Scientist: The starting design is a 63-residue minibinder against the bacterial addiction module toxin RelE.

Target sequence: MEPQITYNSIDAFDKDLKRLAKKFPSLLEDLGLVKRAAIELFHLKKIDNHAVFPIPDFCSDTYQVFKIKKFACRSLKGRGVKSGIRVIYFFHIQKLEVIFIEMYFKSEQENENRLKIKEYLKTIDSSI

Starting binder: MTAEERFVEKVLKFYEMVDIRAAIVAALTDADKGEKEKKVNDEYDRIEDEVHEAYEALKKAQQ

Computed backbone of the complex, before any changes:
């Protein structure tokens, strides 16, 4: 049996996705593709197609935090994987668990919300 | 070739083509834009369609 990644999300991400999907209706299907093409390719197949980038300030021996910078969005036809959609996810190394933290559109928000990341990690660190 | 291997092949081509297209478009002059940009965009659109076709095949193979 090959290892599998489990996916979950925090409520703030679900709200981000719902809000952006009103503007970009394809996002739920696009996220499904990106899970395979970016997240699983990198973490399971060990192939780096330059889609996901660690955020070094938030990585440890137990977990890592990544930004997806190449997110293909069919509602933004003609942009390919440089759509401007950004996703921040937490990855637990041993559990192979992904928790989606934030989704944003770069024209609305230039960079990730580092306070959201810190607040999430605080809940993880206090559980350890 | 399995459906997963085909999907990975198409994804790698598509992600590589993004950087190639960006470099070509950035190097175009106003005089070059019509025909050369259309040719690059048409090839890019074809490669993107192939990724989606491979993804649908992958989902069917894993059902």
């Amino acid at each position: 049996m090959e290892p599998q990644i489990t996916y979950n999300s925090i409520d703030a991400f679900d709200k981000d996705l719902k809000r952006l999907a009103k503007k970009f209706p394809s996002l739920l299907e696009d996220l499904g593709l990106v899970k395979r093409a970016a997240i699983e390719l990198f973490h399971l197949k060990k192939i780096d197609n330059h889609a996901v980038f660690p955020i070094p300030d938030f990585c440890s021996d137990t977990y890592q935090v990544f930004k997806i910078k190449k997110f293909a969005c069919r509602s933004l036809k003609g942009r390919g994987v440089k759509s401007g959609i950004r996703v921040i996810y937490f990855f637990h190394i041993q559990k192979l668990e992904v928790i989606f933290i934030e989704m944003y559109f770069k024209s609305e928000q230039e960079n990730e919300n580092r306070l959201k990341i810190k607040e999430y990690l605080k809940t993880i660190d206090s559980s350890i | 070739m399995t459906a997963e291997e085909r999907f990975v092949e198409k994804v790698l081509k598509f992600y590589e083509m993004v950087d190639i297209r960006a470099a070509i478009v950035a190097a175009l002059t106003d005089a070059d834009k019509g025909e050369k940009e259309k040719k690059v965009n048409d090839e890019y659109d074809r490669i993107e369609d192939e990724v989606h076709e491979a993804y649908e095949a992958l989902k069917k193979a894993q059902q």

How does it sit?

Colleague: On its first helix, Phe7, Val8 and Val11 cover the target's Leu33, Ala37 and Leu41, while Phe14, Tyr15 and Val18 meet target Val81. On the second, Tyr44, His52 and Tyr55 reach target Gly80, Arg74 and Leu33, respectively. All structures and outcomes here are computed, with no experimental confirmation.

Scientist: What does the first round, Y15I/V18S/D19Y, do?

Colleague: Predicted binding is improved, making this the baseline. On the first helix, Ile15 loses a hydrogen bond to target Lys70's backbone, and Tyr19 trades salt bridges with target Lys70 and Lys82 for packing. Ser18 gains a hydrogen bond to target Val81's backbone, which may help compensate, though no replacement is isolated.

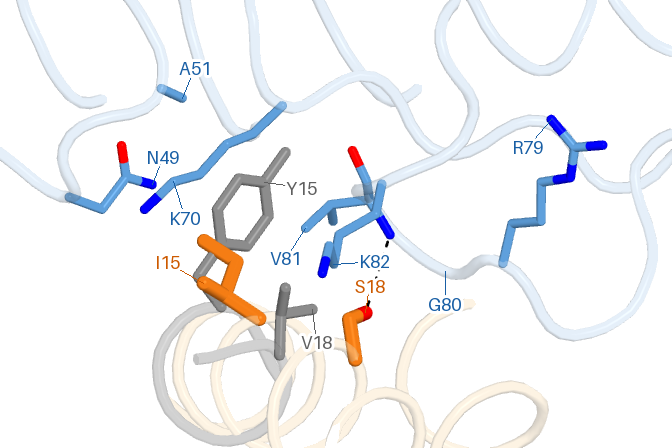
Y15I and V18S near target Lys70 and Val81, with old side chains gray, new ones orange and target residues blue. Only one of the repeated predictions is pictured each time, with dashes for its possible hydrogen bonds; the text counts only contacts that most of the models share.

Scientist: And F7H/F14I/Y55A?

Colleague: Predicted affinity falls sharply, and the binder has no reliable placement. The original rings, spread over both helices, cover target Leu33, Ala37 and Ala72, so lost hydrophobic packing is a likely cause.

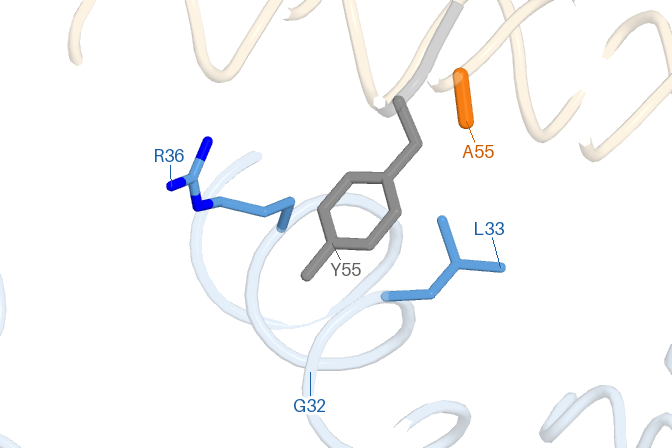
Y55A, laid onto the earlier pose, near target Gly32 and Leu33.

Scientist: What about S18G/Y19R/Y44M?

Colleague: Predicted binding is reduced. Gly18 loses the hydrogen bond to target Val81, Arg19 holds no stable contact, and Met44 only grazes target Gly78 and Gly80. Together they appear to loosen the grip on that loop.

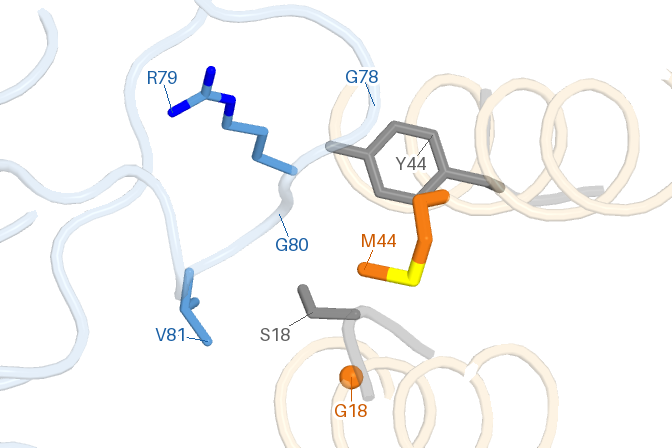
Y44M and S18G beside target Gly78, Gly80 and Val81.

Scientist: How does V8W/Y55L/L58Y fare?

Colleague: It is predicted to bind much more weakly, with no dependable pose. Tryptophan may crowd target Leu41 where valine fits, and leucine cannot reproduce binder Tyr55's hydrogen bonds to the target backbone.

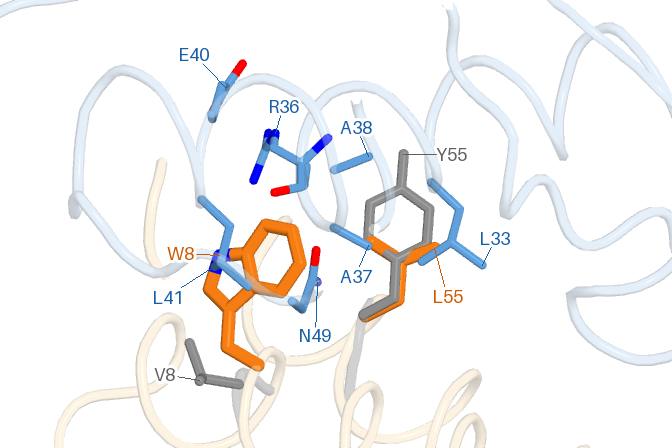
V8W and Y55L, overlaid on the earlier pose, near target Leu33 and Leu41.

Scientist: And I15F alone?

Colleague: Predicted affinity decreases. The ring adds contact with target Ala51, but binder Ser18 loses its hold on target Gly80 and Val81. Extra bulk here may disturb neighboring contacts.

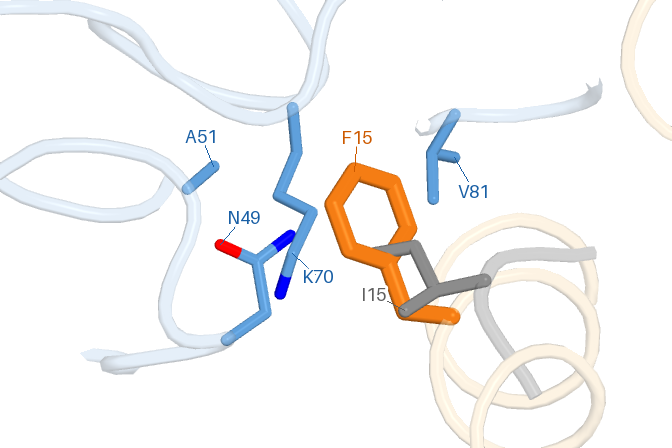
I15F among target Asn49, Ala51, Lys70 and Val81.

Scientist: What happens with F7Q/I15M/R21S?

Colleague: Predicted binding is greatly reduced, and the placement is uncertain. These first-helix replacements remove the ring lying on target Leu33 and the arginine bonded to target Gly78's backbone; either loss could matter.

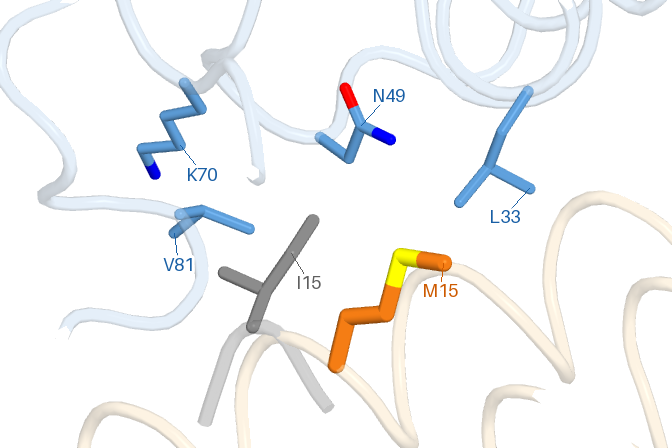
I15M, superimposed on the earlier pose, near target Asn49 and Lys70.

Scientist: What does E48M do on the second helix?

Colleague: Predicted affinity falls steeply, with no trustworthy pose. Binder Glu48 only brushes target Arg74, so the contacts don't explain this.

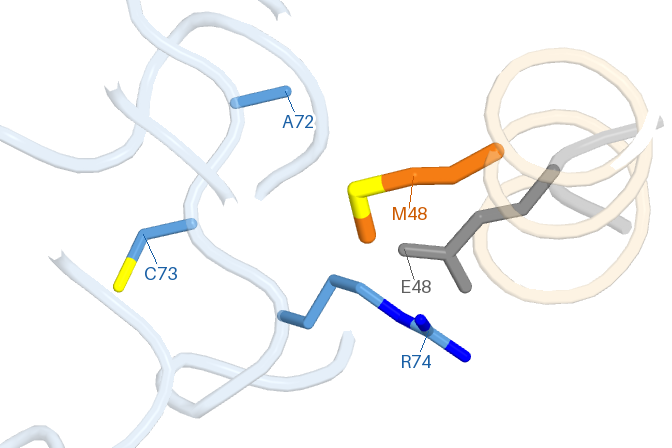
E48M beside target Ala72, Cys73 and Arg74.

Scientist: And Q62E, near that helix's end?

Colleague: Predicted affinity rises, and Glu62 joins the baseline. A hydrogen bond to target Arg36 becomes a salt bridge, and binder Leu58 also settles against that arginine. Glutamate probably helps by adding complementary charge at the same reach.

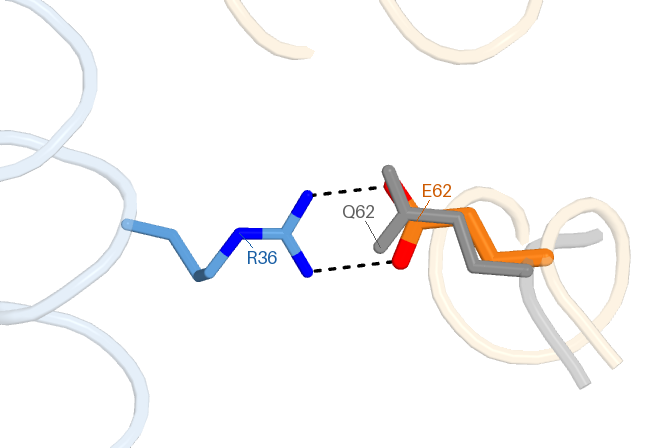
Q62E beside target Arg36.

Scientist: How about F14H/E48W/Y55Q?

Colleague: Predicted binding is strongly reduced. Trp48 lies against target Ala72 through Arg74, but His14 scarcely reaches the target and Gln55 lacks tyrosine's hydrogen bond to target Gly32. Those losses may outweigh the new packing.

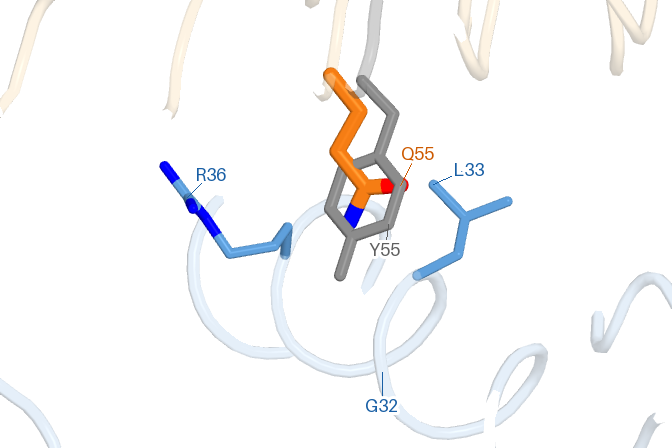
Y55Q near target Gly32, Leu33 and Arg36.

Scientist: What does I15F do with Glu62 present?

Colleague: Predicted affinity again decreases. As before, Phe15 reaches target Ala51 while binder Ser18 loses its backbone partner, target Val81.

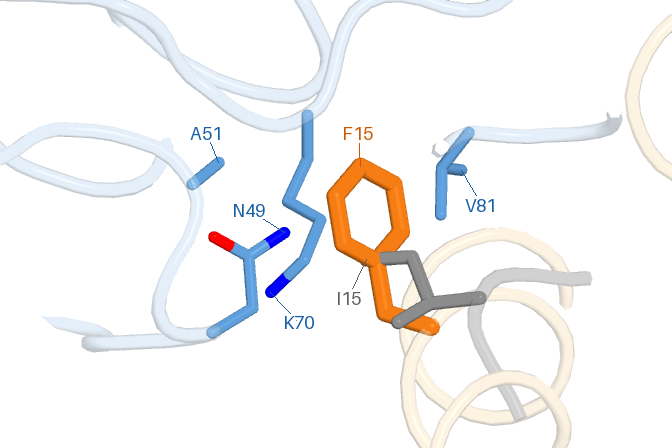
I15F near target Ala51, Lys70 and Val81.

Scientist: And V11A/E48M/V51L?

Colleague: This variant is predicted to bind more tightly and becomes the baseline. Ala11 keeps contact with target Ala37, Leu51 reaches target Leu33, and Met48 nestles against target Ala72, Cys73, Arg74 and Lys77. The pose shifts, taking binder Phe14 and Ile15 off target Val81. Since E48M alone fares badly, methionine seems to need one or both accompanying replacements.

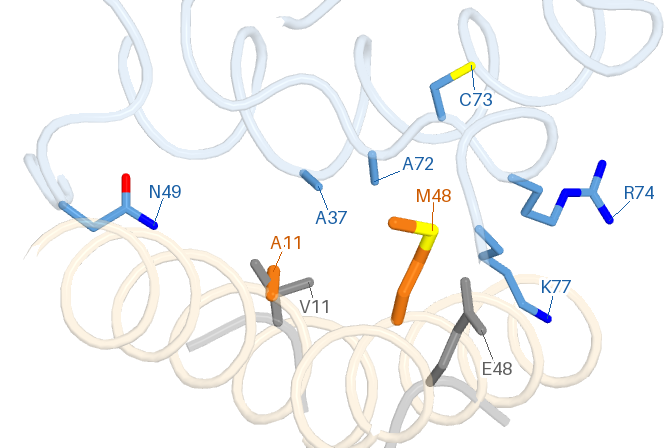
E48M and V11A with target Ala37, Ala72, Arg74 and Lys77.

Scientist: What comes of E4Q/V8Q/H52D?

Colleague: Predicted affinity decreases greatly, leaving no reliable pose. The first helix gives up a salt bridge to target Lys45 and a hydrophobic partner for target Leu41. On the second, Asp52 might repel target Asp30, which histidine contacts.

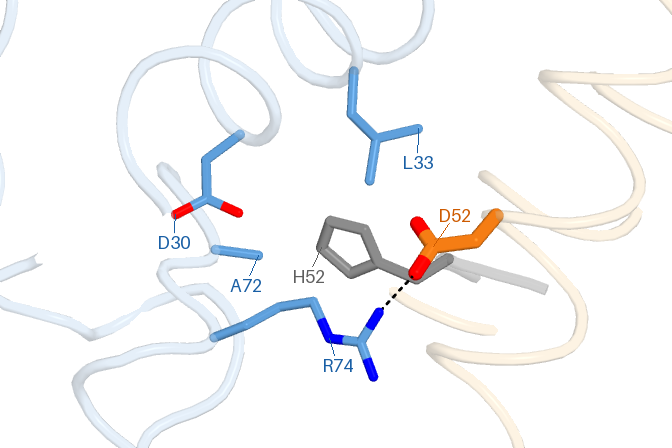
H52D near target Asp30, Leu33 and Arg74.

Scientist: And S18V, restoring the starting residue?

Colleague: Predicted binding is reduced. Both side chains touch target Lys70, but binder Asp45 loses its hydrogen bond to target Gly78, and binder Met48 leaves target Lys77. Other hydrogen bonds form, so serine's advantage may be indirect.

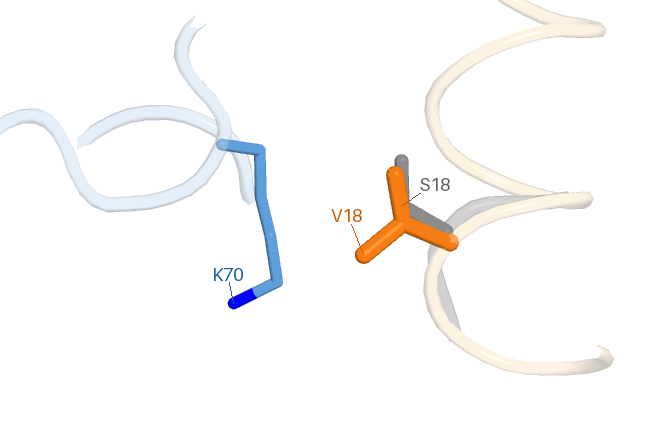
S18V beside target Lys70.

Scientist: What about F7D/F14Q/Y19W?

Colleague: Predicted affinity falls a long way, and no convincing pose emerges. Polar replacements for both phenylalanines probably suit target Leu33, Ala37 and Ala72 poorly. The tryptophan's effect cannot be separated.

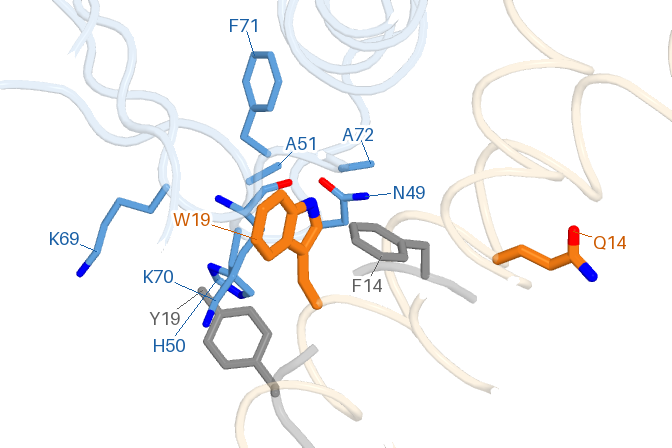
Y19W and F14Q, laid onto the earlier pose, near target His50, Lys70 and Ala72.

Scientist: How does the round with S18D/Y19E/L58E go?

Colleague: The binder is predicted to bind far more weakly, its placement unresolved. Although target Lys70 and Arg36 offer positive charge, the acids may not replace binder Tyr19's packing and its hydrogen bond to target His50's backbone.

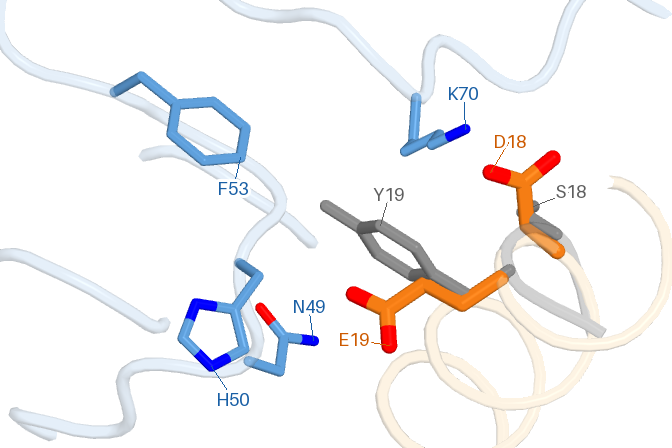
Y19E and S18D, overlaid on the earlier pose, near target His50 and Lys70.

Scientist: And L12E/L58H/E62D?

Colleague: Predicted affinity decreases. Asp62 keeps the salt bridge to target Arg36 and His58 adds a hydrogen bond there, but Glu12 largely loses leucine's contact with target Asn49. Packing also thins elsewhere along the first helix, possibly explaining the decline.

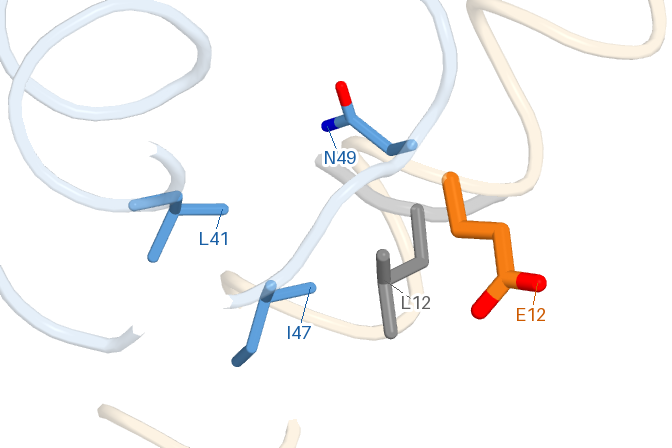
L12E near target Leu41, Ile47 and Asn49.

Scientist: What does E4Y/N41A/M48Q do?

Colleague: Predicted binding is much reduced. Tyr4 touches target Lys45 without a salt bridge, Ala41 loses a marginal contact, and Gln48 only skims the patch methionine covers. Lost charge pairing and packing may both contribute.

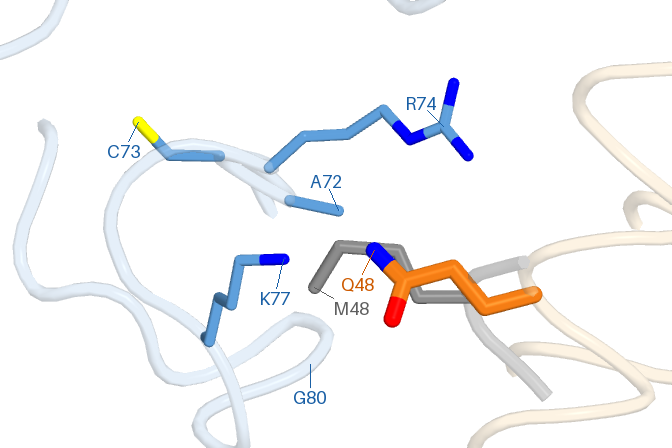
M48Q beside target Ala72, Cys73, Arg74 and Lys77.

Scientist: And E4D/A11N/R21M?

Colleague: Predicted affinity falls markedly. Asp4 still pairs with target Lys45 and Asn11 hydrogen-bonds to target Ala37's backbone, but Met21 loses arginine's bond to target Val81. The pose shifts and other first-helix contacts disappear, perhaps because asparagine needs more room.

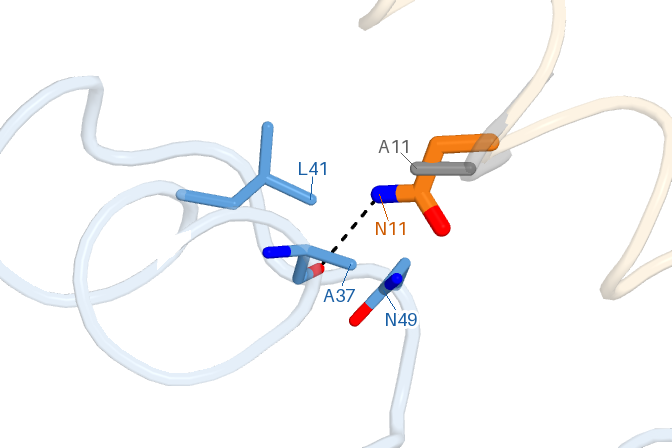
A11N near target Ala37, Leu41 and Asn49.

Scientist: What about F7Y/D49T/L58M?

Colleague: Predicted binding is severely reduced, without a credible pose. Tyr7 would bring a hydroxyl to the patch around target Leu33, while Thr49, on the second helix, cannot keep aspartate's salt bridge to target Lys77. Either could be costly.

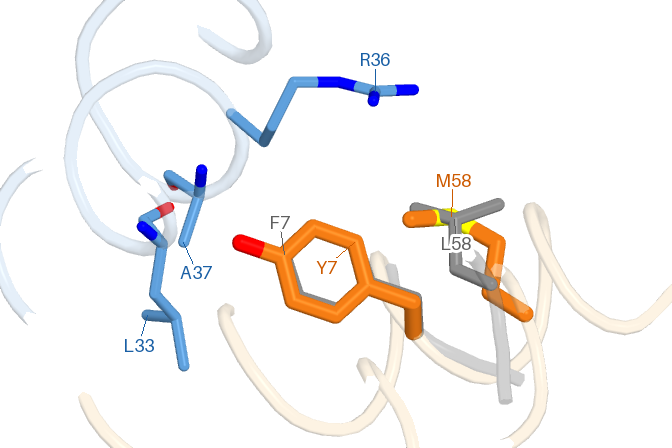
F7Y and L58M, superimposed on the earlier pose, near target Leu33 and Arg36.

Scientist: Which design is best overall?

Colleague: The one carrying V11A/Y15I/V18S/D19Y/E48M/V51L/Q62E. Its predicted binding is greatly improved over the start, and its interface is modelled with confidence.

Final binder: MTAEERFVEKALKFIEMSYIRAAIVAALTDADKGEKEKKVNDEYDRIMDELHEAYEALKKAEQ

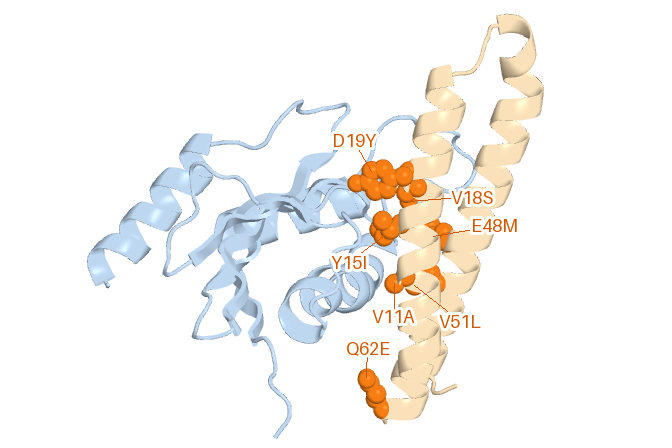
The whole final complex, with the target pale blue, the binder pale orange and side chains differing from the start as orange spheres.

Scientist: So what does this target want from a binder?

Colleague: The predictions favor hydrophobic cover for the target helix bearing Leu33, Ala37 and Leu41, supplied by binder Phe7, Val8, Ala11, Leu51 and Tyr55. Binder Phe14 and Met48 cover target Ala72, though methionine is favored only alongside the small Ala11 and larger Leu51. Near target Lys70, single replacements favor isoleucine over phenylalanine at binder position 15 and serine over valine at 18.

Around that core, binder Tyr19, Arg21 and Tyr55 hydrogen-bond to the target backbone, and binder Glu4, Asp49 and Glu62 pair with target Lys45, Lys77 and Arg36, respectively. Of these, only Glu62 is tested alone. Mostly on the evidence of combined replacements, the predictions disfavor making the core polar, stripping its aromatic rings, or adding acids at the expense of packing.